# A nanobody against an ArsC family reductase

An aspartate sits in a loop of the ArsC family reductase from Gluconobacter, offering a negative charge beside helices that mix charged and small residues. This surface is the target for a nanobody. All structures and binding effects here are computed, not measured, and may be mistaken.

Target sequence: MTATLTIYGIASCDTMRKARAWLADHAISVTFHDYRKDGLERSRLEDWVGRLGWEKLLNRSGTTFRRLAPEVRDNIDEERAVALMLEHPAMIRRPVLEGPDVLLVGFRPDDYAATLAGFSDPERAP

Starting nanobody: QVQLVESGGGLVQAEGSLRLSCLVSGDISNVQYLGWYRQAPGKQREFVARIYSTGYLKYADSVRGRFTISKDNSKKTLYLQMGSLQPEDTAVYYCRLREGGAYWGQGTQVTVSS

The two are predicted to dock like this:
């Protein structure tokens, strides 16, 4: 079977709705994973951080991050960022679109179009 | 348009070593990843190794500990150092570049004799 796409995030987020609508409009099937509800495995988050860098994944503009002590907010490295995101999944920037050869953070239609060009092609490698 | 040209393949005895190269026509410092894939006769193309722009490395389980991926940005070249080669490693090896879209080389044959 062709590899599937999973979209990670929080169901009530506007950006999630836009991304899922775009995918539906382009006839691209996805499985939804609500990581606030069901969490996220450490190994998966570590892989994302390795591929993208923690700065692209850590949402520092939300309430959860802003409630942290100033000394924590001012001294973040990769190890600390992973720990924070595992403890507080709401700090993971959303959506994250993942497949065998797909990893996108946030929703930009141009990025989705470029990355998913030919995704329904049965010859697409994982 | 990005072009990828693999080289360094050949015939090698089991337990031997080989180094593959992939010359890229464009800048490689900011691509999403560069990687090696392989296709044995009658099988689907499979992942071997990737190096991401962050420096993060991934390997297929079948090659972990035996193969090393690296790159040289100034030479626009991706490398695969293959050690402890076995007949099961016999395949056409392909270079792949990912940057939004994806590009493939034409492949280089590696044959490992017992």
């Amino acid at each position: 079977m062709t590899a599937t796409l999973t979209i990670y995030g929080i169901a009530s987020c506007d950006t999630m709705r836009k991304a899922r609508a775009w995918l539906a409009d382009h006839a691209i099937s996805v499985t939804f994973h609500d990581y606030r509800k069901d969490g996220l495995e450490r190994s998966r988050l570590e892989d994302w951080v390795g591929r993208l860098g923690w700065e692209k994944l850590l949402n520092r503009s939300g309430t959860t991050f802003r409630r942290l002590a100033p000394e924590v907010r001012d001294n973040i490295d990769e190890e600390r960022a992973v720990a924070l995101m595992l403890e507080h999944p709401a700090m993971i920037r959303r959506p994250v679109l993942e497949g065998p050869d797909v990893l996108l953070v946030g929703f930009r239609p141009d990025d989705y179009a470029a990355t998913l060009a030919g995704f329904s092609d049965p010859e697409r490698a994982p | 348009q990005v072009q990828l040209v693999e080289s360094g393949g050949g015939l090698v005895q089991a337990e031997g070593s080989l180094r593959l190269s992939c010359l890229v026509s464009g800048d490689i410092s900011n691509v999403q990843y560069l990687g090696w894939y392989r296709q044995a006769p009658g099988k689907q193309r499979e992942f071997v190794a990737r190096i991401y722009s962050t420096g993060y490395l991934k390997y297929a389980d079948s090659v972990r500990g035996r193969f090393t991926i690296s790159k040289d940005n100034s030479k626009k070249t991706l490398y695969l150092q293959m050690g402890s080669l076995q007949p099961e490693d016999t395949a056409v090896y392909y270079c792949r570049l990912r940057e939004g879209g994806a590009y493939w080389g034409q492949g280089t044959q590696v044959t490992v004799s017992s």

Numbering runs sequentially along each chain, without an antibody scheme. The aspartate is the target's D101, which the nanobody approaches with Y33 from CDR1 and R96 and R98 from CDR3. Its CDR2 lies against the target's D47, G50, R51 and L52. Every swap is in the nanobody, and each mutant is built from and compared with the reference, the best design so far.

## The aspartate loop and the neighboring helix

The first mutant combines Y56F and R98G. Y56 hydrogen-bonds to target D47 and packs against D47, G50 and R51, while R98 forms a salt bridge with target D101 and hydrogen-bonds to the backbone of D101 and T115. Predicted binding is reduced. The pose shifts, with F56 still against G50 and R51 but G98 making no lasting contact. The lost polar bonds probably matter, though either swap could be responsible.

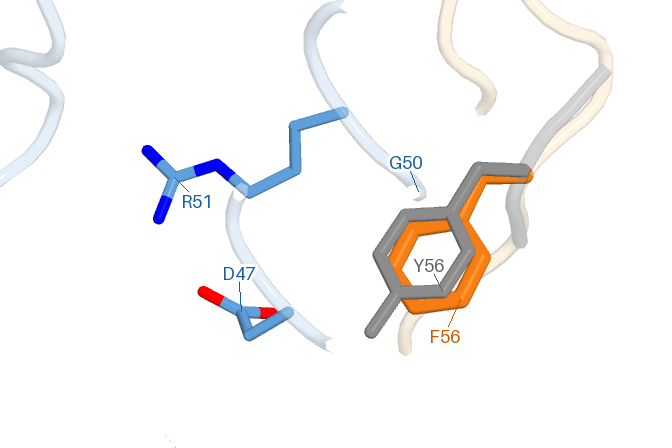
Y56F beside target D47, G50 and R51, with the old side chain gray, the new one orange and target residues blue. In every panel, a dashed line is a polar contact in that particular model; some don't hold up in repeat predictions, and the text doesn't count them.

Y33R replaces a tyrosine that hydrogen-bonds to target D101 and packs against it. The mutant is expected to be a much weaker binder, and no reliable complex emerges. Arginine complements aspartate in charge, but it may be unwelcome where the nanobody's R96 and R98 already converge.

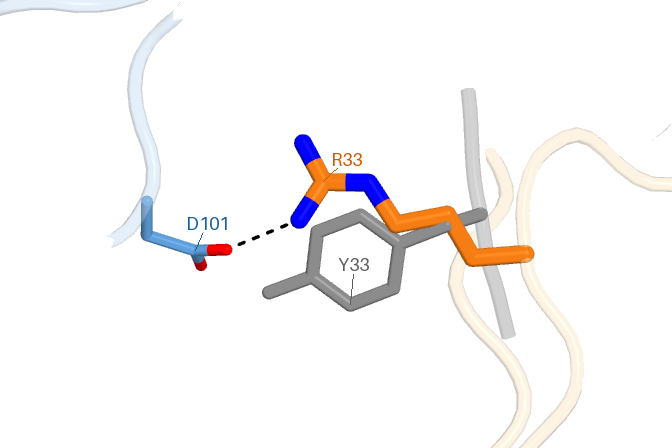
Y33R next to target D101.

Y52F and T54M come as a pair. Y52 hydrogen-bonds to and rests on target R51, and T54 hydrogen-bonds to the backbone of target G50 while touching L52. Predicted binding is sharply reduced, leaving the pose uncertain. Both swaps remove a hydroxyl, and their effects cannot be separated.

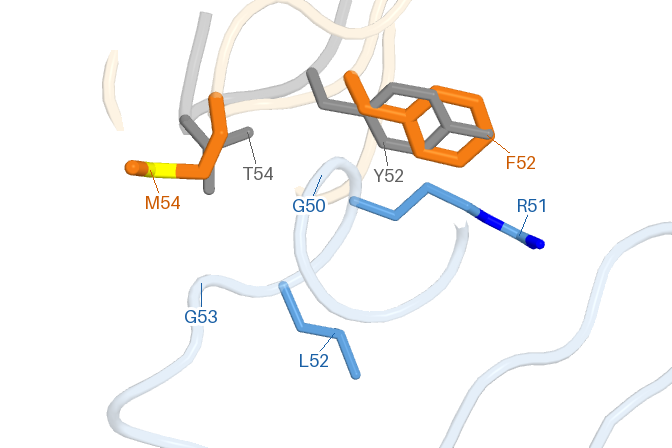
T54M and Y52F with target G50, R51, L52 and G53.

Y52W enlarges the ring on target R51, and the accompanying G101M adds a side chain where the nanobody only grazes target A114. Predicted binding is improved, and this mutant becomes the reference. W52 packs on R51 without the hydrogen bond, M101 still only grazes A114, and the nanobody's R50 gains a hydrogen bond to the backbone of target P126. A broad ring may suit the arginine's flat, charged end, but neither swap is tested alone.

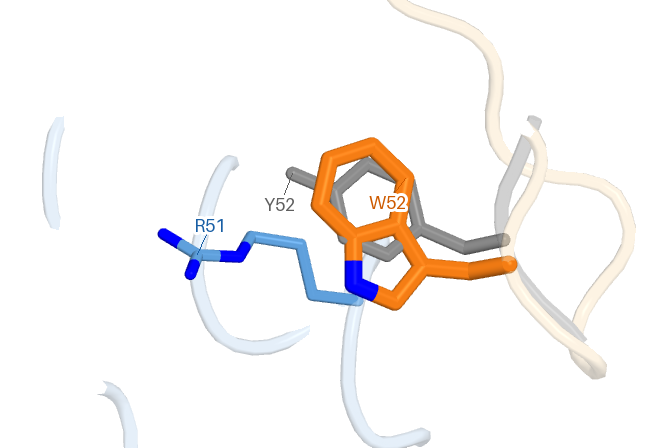
Y52W against target R51.

The next mutant reverses those swaps with W52Y and M101G, and adds Y56R and R98Y. Besides the contacts of W52 and M101, this affects Y56 at target D47, G50 and R51, and R98, which pairs with target D101 but also lies near the like-charged R124. A far weaker binder is expected, with no dependable pose. Since the reversals only restore the starting sequence, suspicion falls on Y56R, R98Y or both.

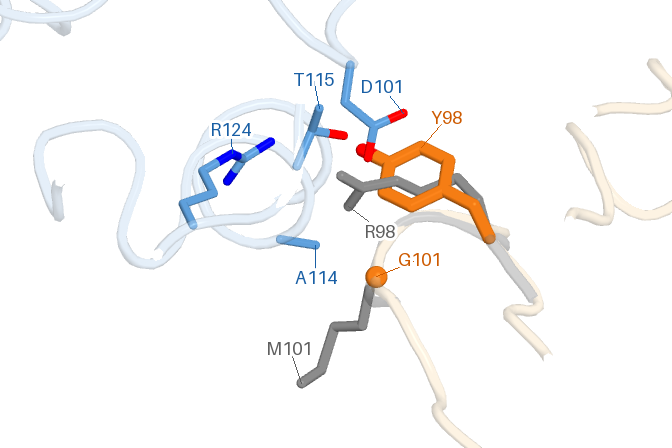
R98Y and M101G, laid onto the reference pose, with target D101, A114, T115 and R124.

## CDR2 along the helix from D47 to L52

Y56M, on its own, replaces the tyrosine that bonds to target D47 and covers G50 and R51. Predicted binding is greatly reduced, and the nanobody has no clear placement. Methionine offers neither ring nor hydroxyl, and this reference apparently depends on one or both.

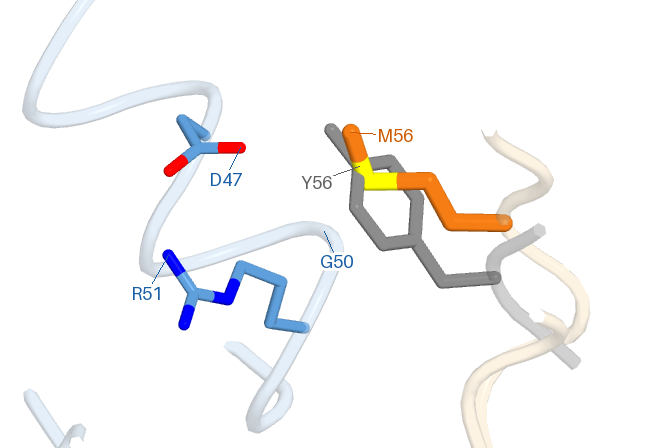
Y56M near target D47, G50 and R51.

T54E changes the small residue that bonds to the backbone of target G50 and touches L52. This mutant is expected to be a much weaker binder, and its pose is unresolved. Glutamate is longer than threonine and cannot normally donate a hydrogen bond, so it probably fits poorly against the helix's backbone carbonyls.

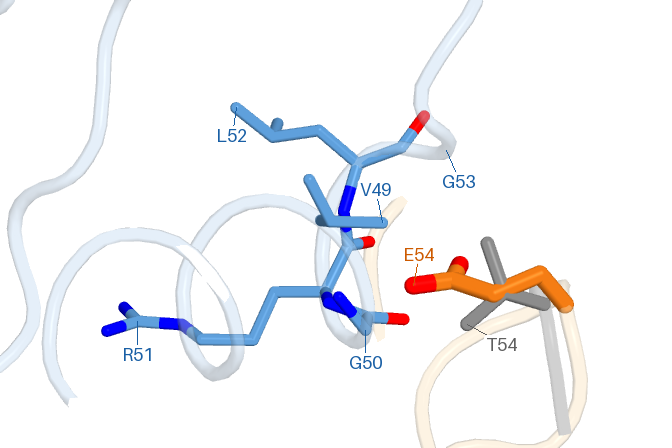
T54E, laid onto the reference pose, beside target V49 through G53.

W52R, Y56Q, R98N and G100H are made together. W52 and Y56 rest on target R51, with Y56 also bonding to D47; R98 pairs with target D101, and G100 brushes target A114 and T115. Predicted binding is heavily reduced, and no trustworthy complex forms. Placing a positive charge against R51 and removing one from beside D101 are both plausible causes.

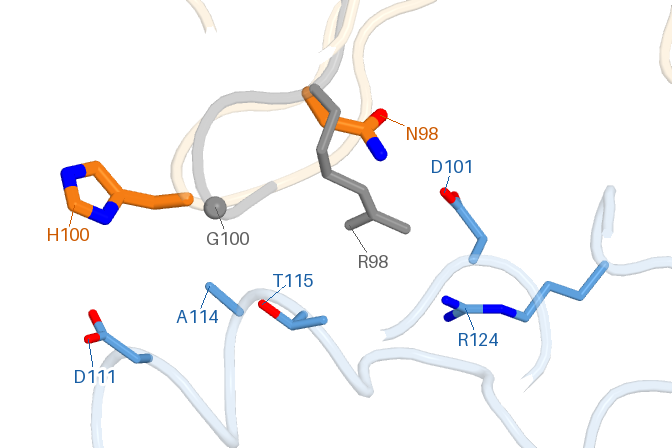
G100H and R98N, laid onto the reference pose, with target D101, D111, A114, T115 and R124.

Y56W and G100Q enlarge the tyrosine at target D47, G50 and R51 and the glycine that skims A114 and T115. The expected result is a far weaker binder with no settled pose. Tryptophan is aromatic but may not reproduce the tyrosine's bond to D47, and the glutamine could also contribute.

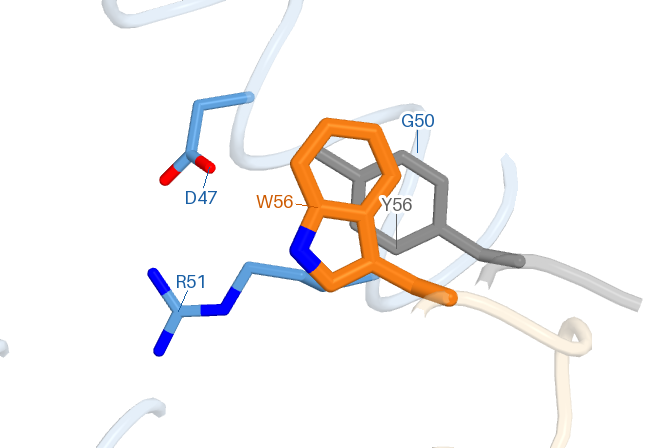
Y56W facing target D47, G50 and R51.

Another mutant carries Y33V, R50G, Y56R and K58R. The old residues hydrogen-bond to target D101, the P126 backbone and D47, respectively, and K58 adds a salt bridge to D47. Predicted binding is much reduced, and the model cannot place the nanobody reliably. Arginines offered to D47 evidently do not rescue this combination, perhaps because the target's own R51 is close by.

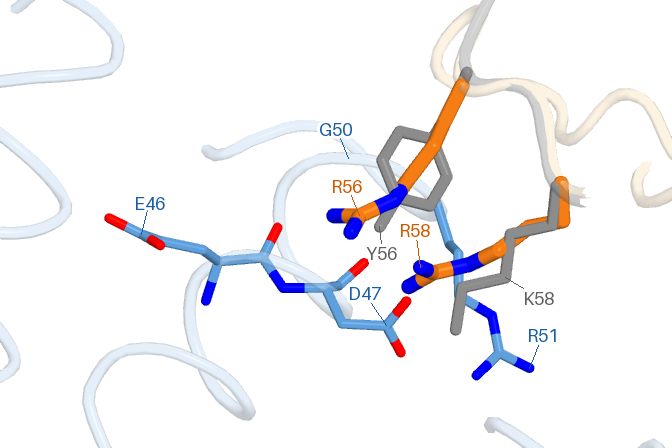
Y56R and K58R, laid onto the reference pose, with target E46, D47, G50 and R51.

R50M and T54K replace two residues that bond to the target's backbone, at P126 and G50 respectively. A much weaker binder is expected, without a credible pose. Lysine may be too long for the threonine's place, although the loss of R50 clouds the comparison.

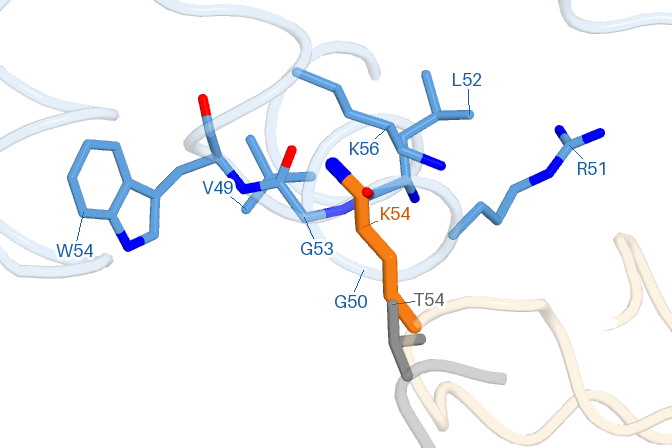
T54K, laid onto the reference pose, near target V49 through W54 and K56.

Y33S and T54Q put other polar residues in place of the tyrosine on target D101 and the threonine on target G50 and L52. Predicted binding is severely reduced, and the pose is in doubt. Both newcomers can hydrogen-bond, but serine is probably too short and glutamine too long to do so in the same places.

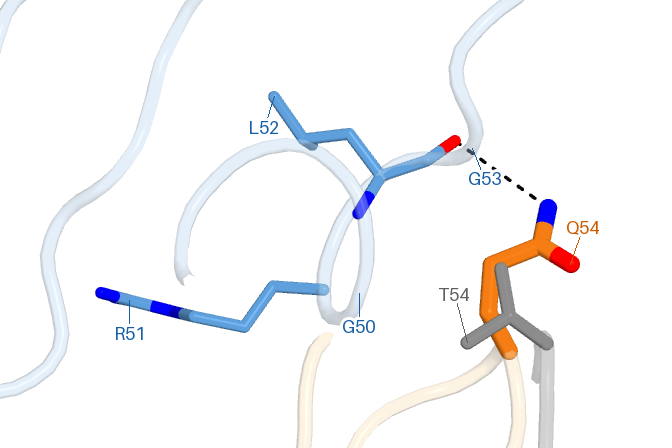
T54Q alongside target G50, R51, L52 and G53.

Y33T, R50L, T54R and G100A alter residues that meet the target at D101, P126, G50 and L52, and, faintly, A114 and T115. The mutant is expected to be a far weaker binder and has no convincing placement. The result agrees with earlier losses involving nanobody positions 33 and 54, but singles out no swap.

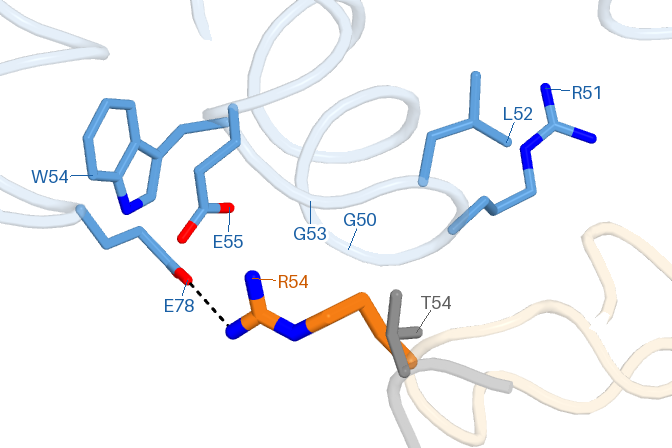
T54R with target G50 through E55, and E78.

K58Y changes only the lysine that forms a salt bridge with target D47. Predicted binding is greatly reduced, with no firm pose. A neutral ring cannot supply the charge pairing, which suggests that this bridge helps hold CDR2 on the helix.

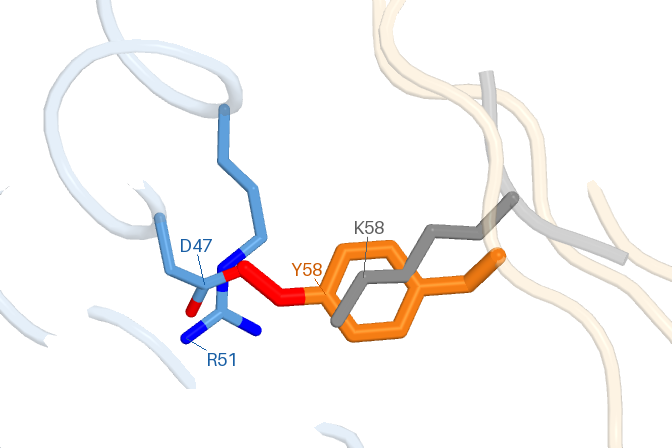
K58Y near target D47 and R51.

## The surface from D101 to T115

Y33T is now made alone, replacing the ring that packs against and hydrogen-bonds to target D101. It is expected to give a much weaker binder, and the complex is poorly defined. Threonine keeps a hydroxyl but probably lacks the reach and flat surface that tyrosine provides.

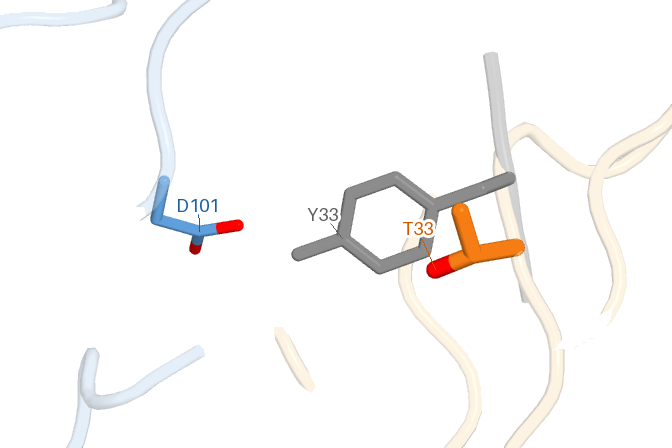
Y33T beside target D101.

G100L adds a branched, nonpolar side chain where glycine scarcely meets target A114 and T115. The mutant is expected to be a stronger binder and becomes the reference. L100 packs against target D111 and A114. Alanine's small side chain leaves room on a helix surface, and leucine probably fills it. This gain belongs to a single swap.

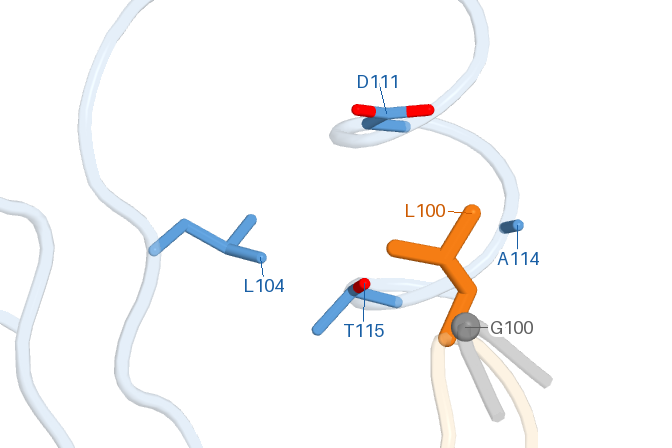
G100L among target L104, D111, A114 and T115.

W52Y, Y56M, R96K and E99M are then introduced together. W52 packs on target R51, Y56 bonds to target D47 and covers G50 and R51, R96 pairs with target D101, and E99 has no persistent contact. Predicted binding is improved, and all four swaps are carried forward. Y52 rests on R51, M56 covers G50 and R51 without bonding to D47, and K96 keeps the salt bridge, while M99 stays out of contact. Elsewhere, T54 now packs on target G50, K58 comes near the like-charged R51, and R98 stops packing on D101.

These contacts do not readily explain the gain. Y56M was very costly in an earlier reference, so its effect apparently depends on the surrounding sequence, perhaps on the smaller ring at position 52 or the support of L100.

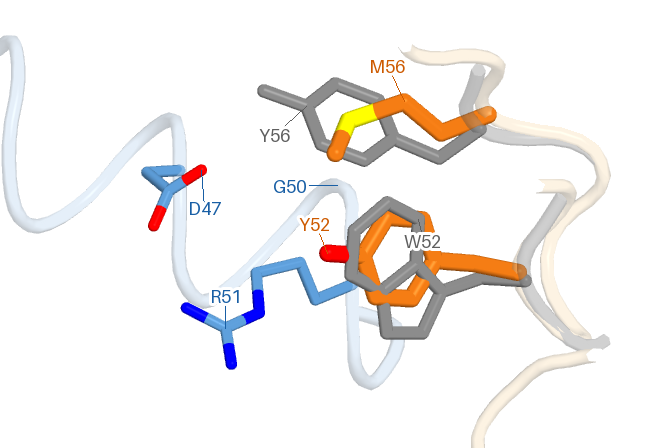
Y56M and W52Y with target D47, G50 and R51.

M56Y, R98Y, L100S and M101G make up the next mutant. In the reference, M56 covers target G50 and R51, and R98 pairs with target D101. L100 packs on target D111 and A114 and bonds through its backbone to T115, while M101 now packs on A114. Predicted binding is sharply reduced. In a shifted pose, Y56 regains its bond to D47, and Y98 packs on D101 and bonds to its backbone without a salt bridge. S100 only brushes A114 and T115, and the nanobody's G101 loses contact. The losses in CDR3 probably outweigh the recovered bond.

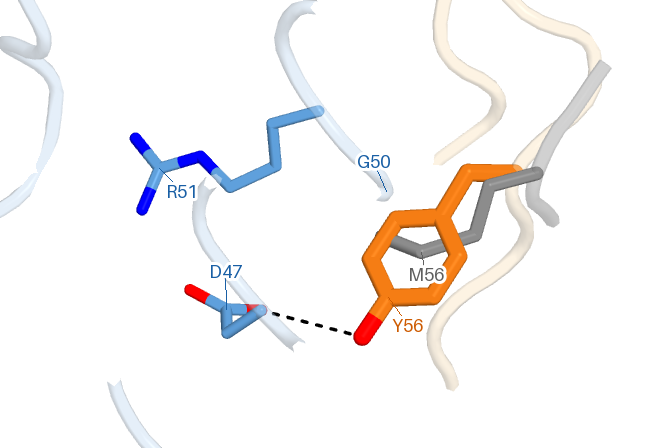
M56Y against target D47, G50 and R51.

R98I replaces the arginine that engages both the charge and the backbone of target D101. A far weaker binder is expected, with no reliable pose. Isoleucine's side chain can make neither interaction, which is the likely reason.

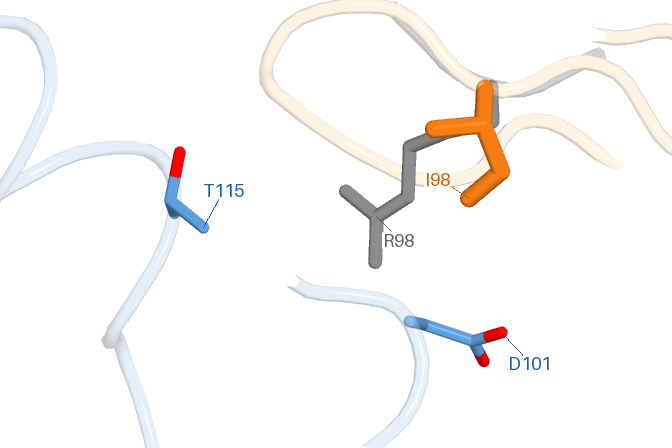
R98I near target D101 and T115.

## The whole interface

The best design differs from the start by Y56M, R96K, E99M, G100L and G101M, with position 52 back to tyrosine. It is expected to be a much stronger binder than the starting nanobody, and its interface is modelled with confidence.

Final nanobody: QVQLVESGGGLVQAEGSLRLSCLVSGDISNVQYLGWYRQAPGKQREFVARIYSTGMLKYADSVRGRFTISKDNSKKTLYLQMGSLQPEDTAVYYCKLRMLMAYWGQGTQVTVSS

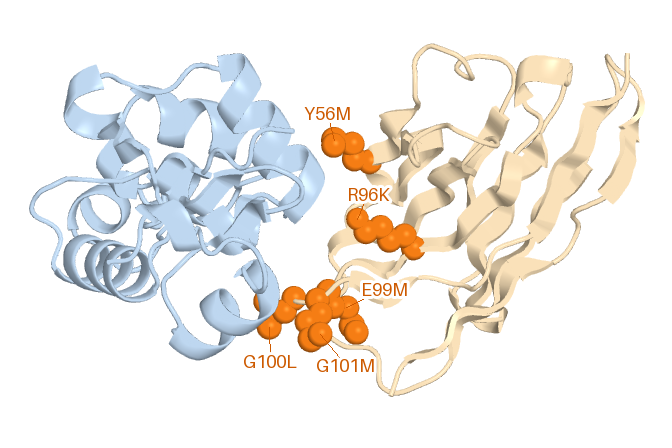
The final complex, with the target pale blue, the nanobody pale orange and side chains that differ from the start as orange spheres.

At target D101, the predictions favor a tyrosine at nanobody position 33, an arginine at 98 and a positive residue at 96, where arginine and lysine both form the salt bridge. Along the helix from target D47 to L52, they favor lysine at 58 for D47, a compact threonine at 54 for the G50 backbone, and tyrosine or tryptophan at 52 for R51. Position 56 covers G50 and R51 with tyrosine or, in a suitable context, methionine. At target D111 and A114, they favor nonpolar packing from leucine at 100; methionine at 101 accompanies it, though its own contribution is unresolved.

The predictions argue against shortening Y33 or making it an arginine, putting a long side chain at 54, and removing the positive charge at 58 or 98. They favor keeping these polar anchors and adding packing where the nanobody only grazes the target.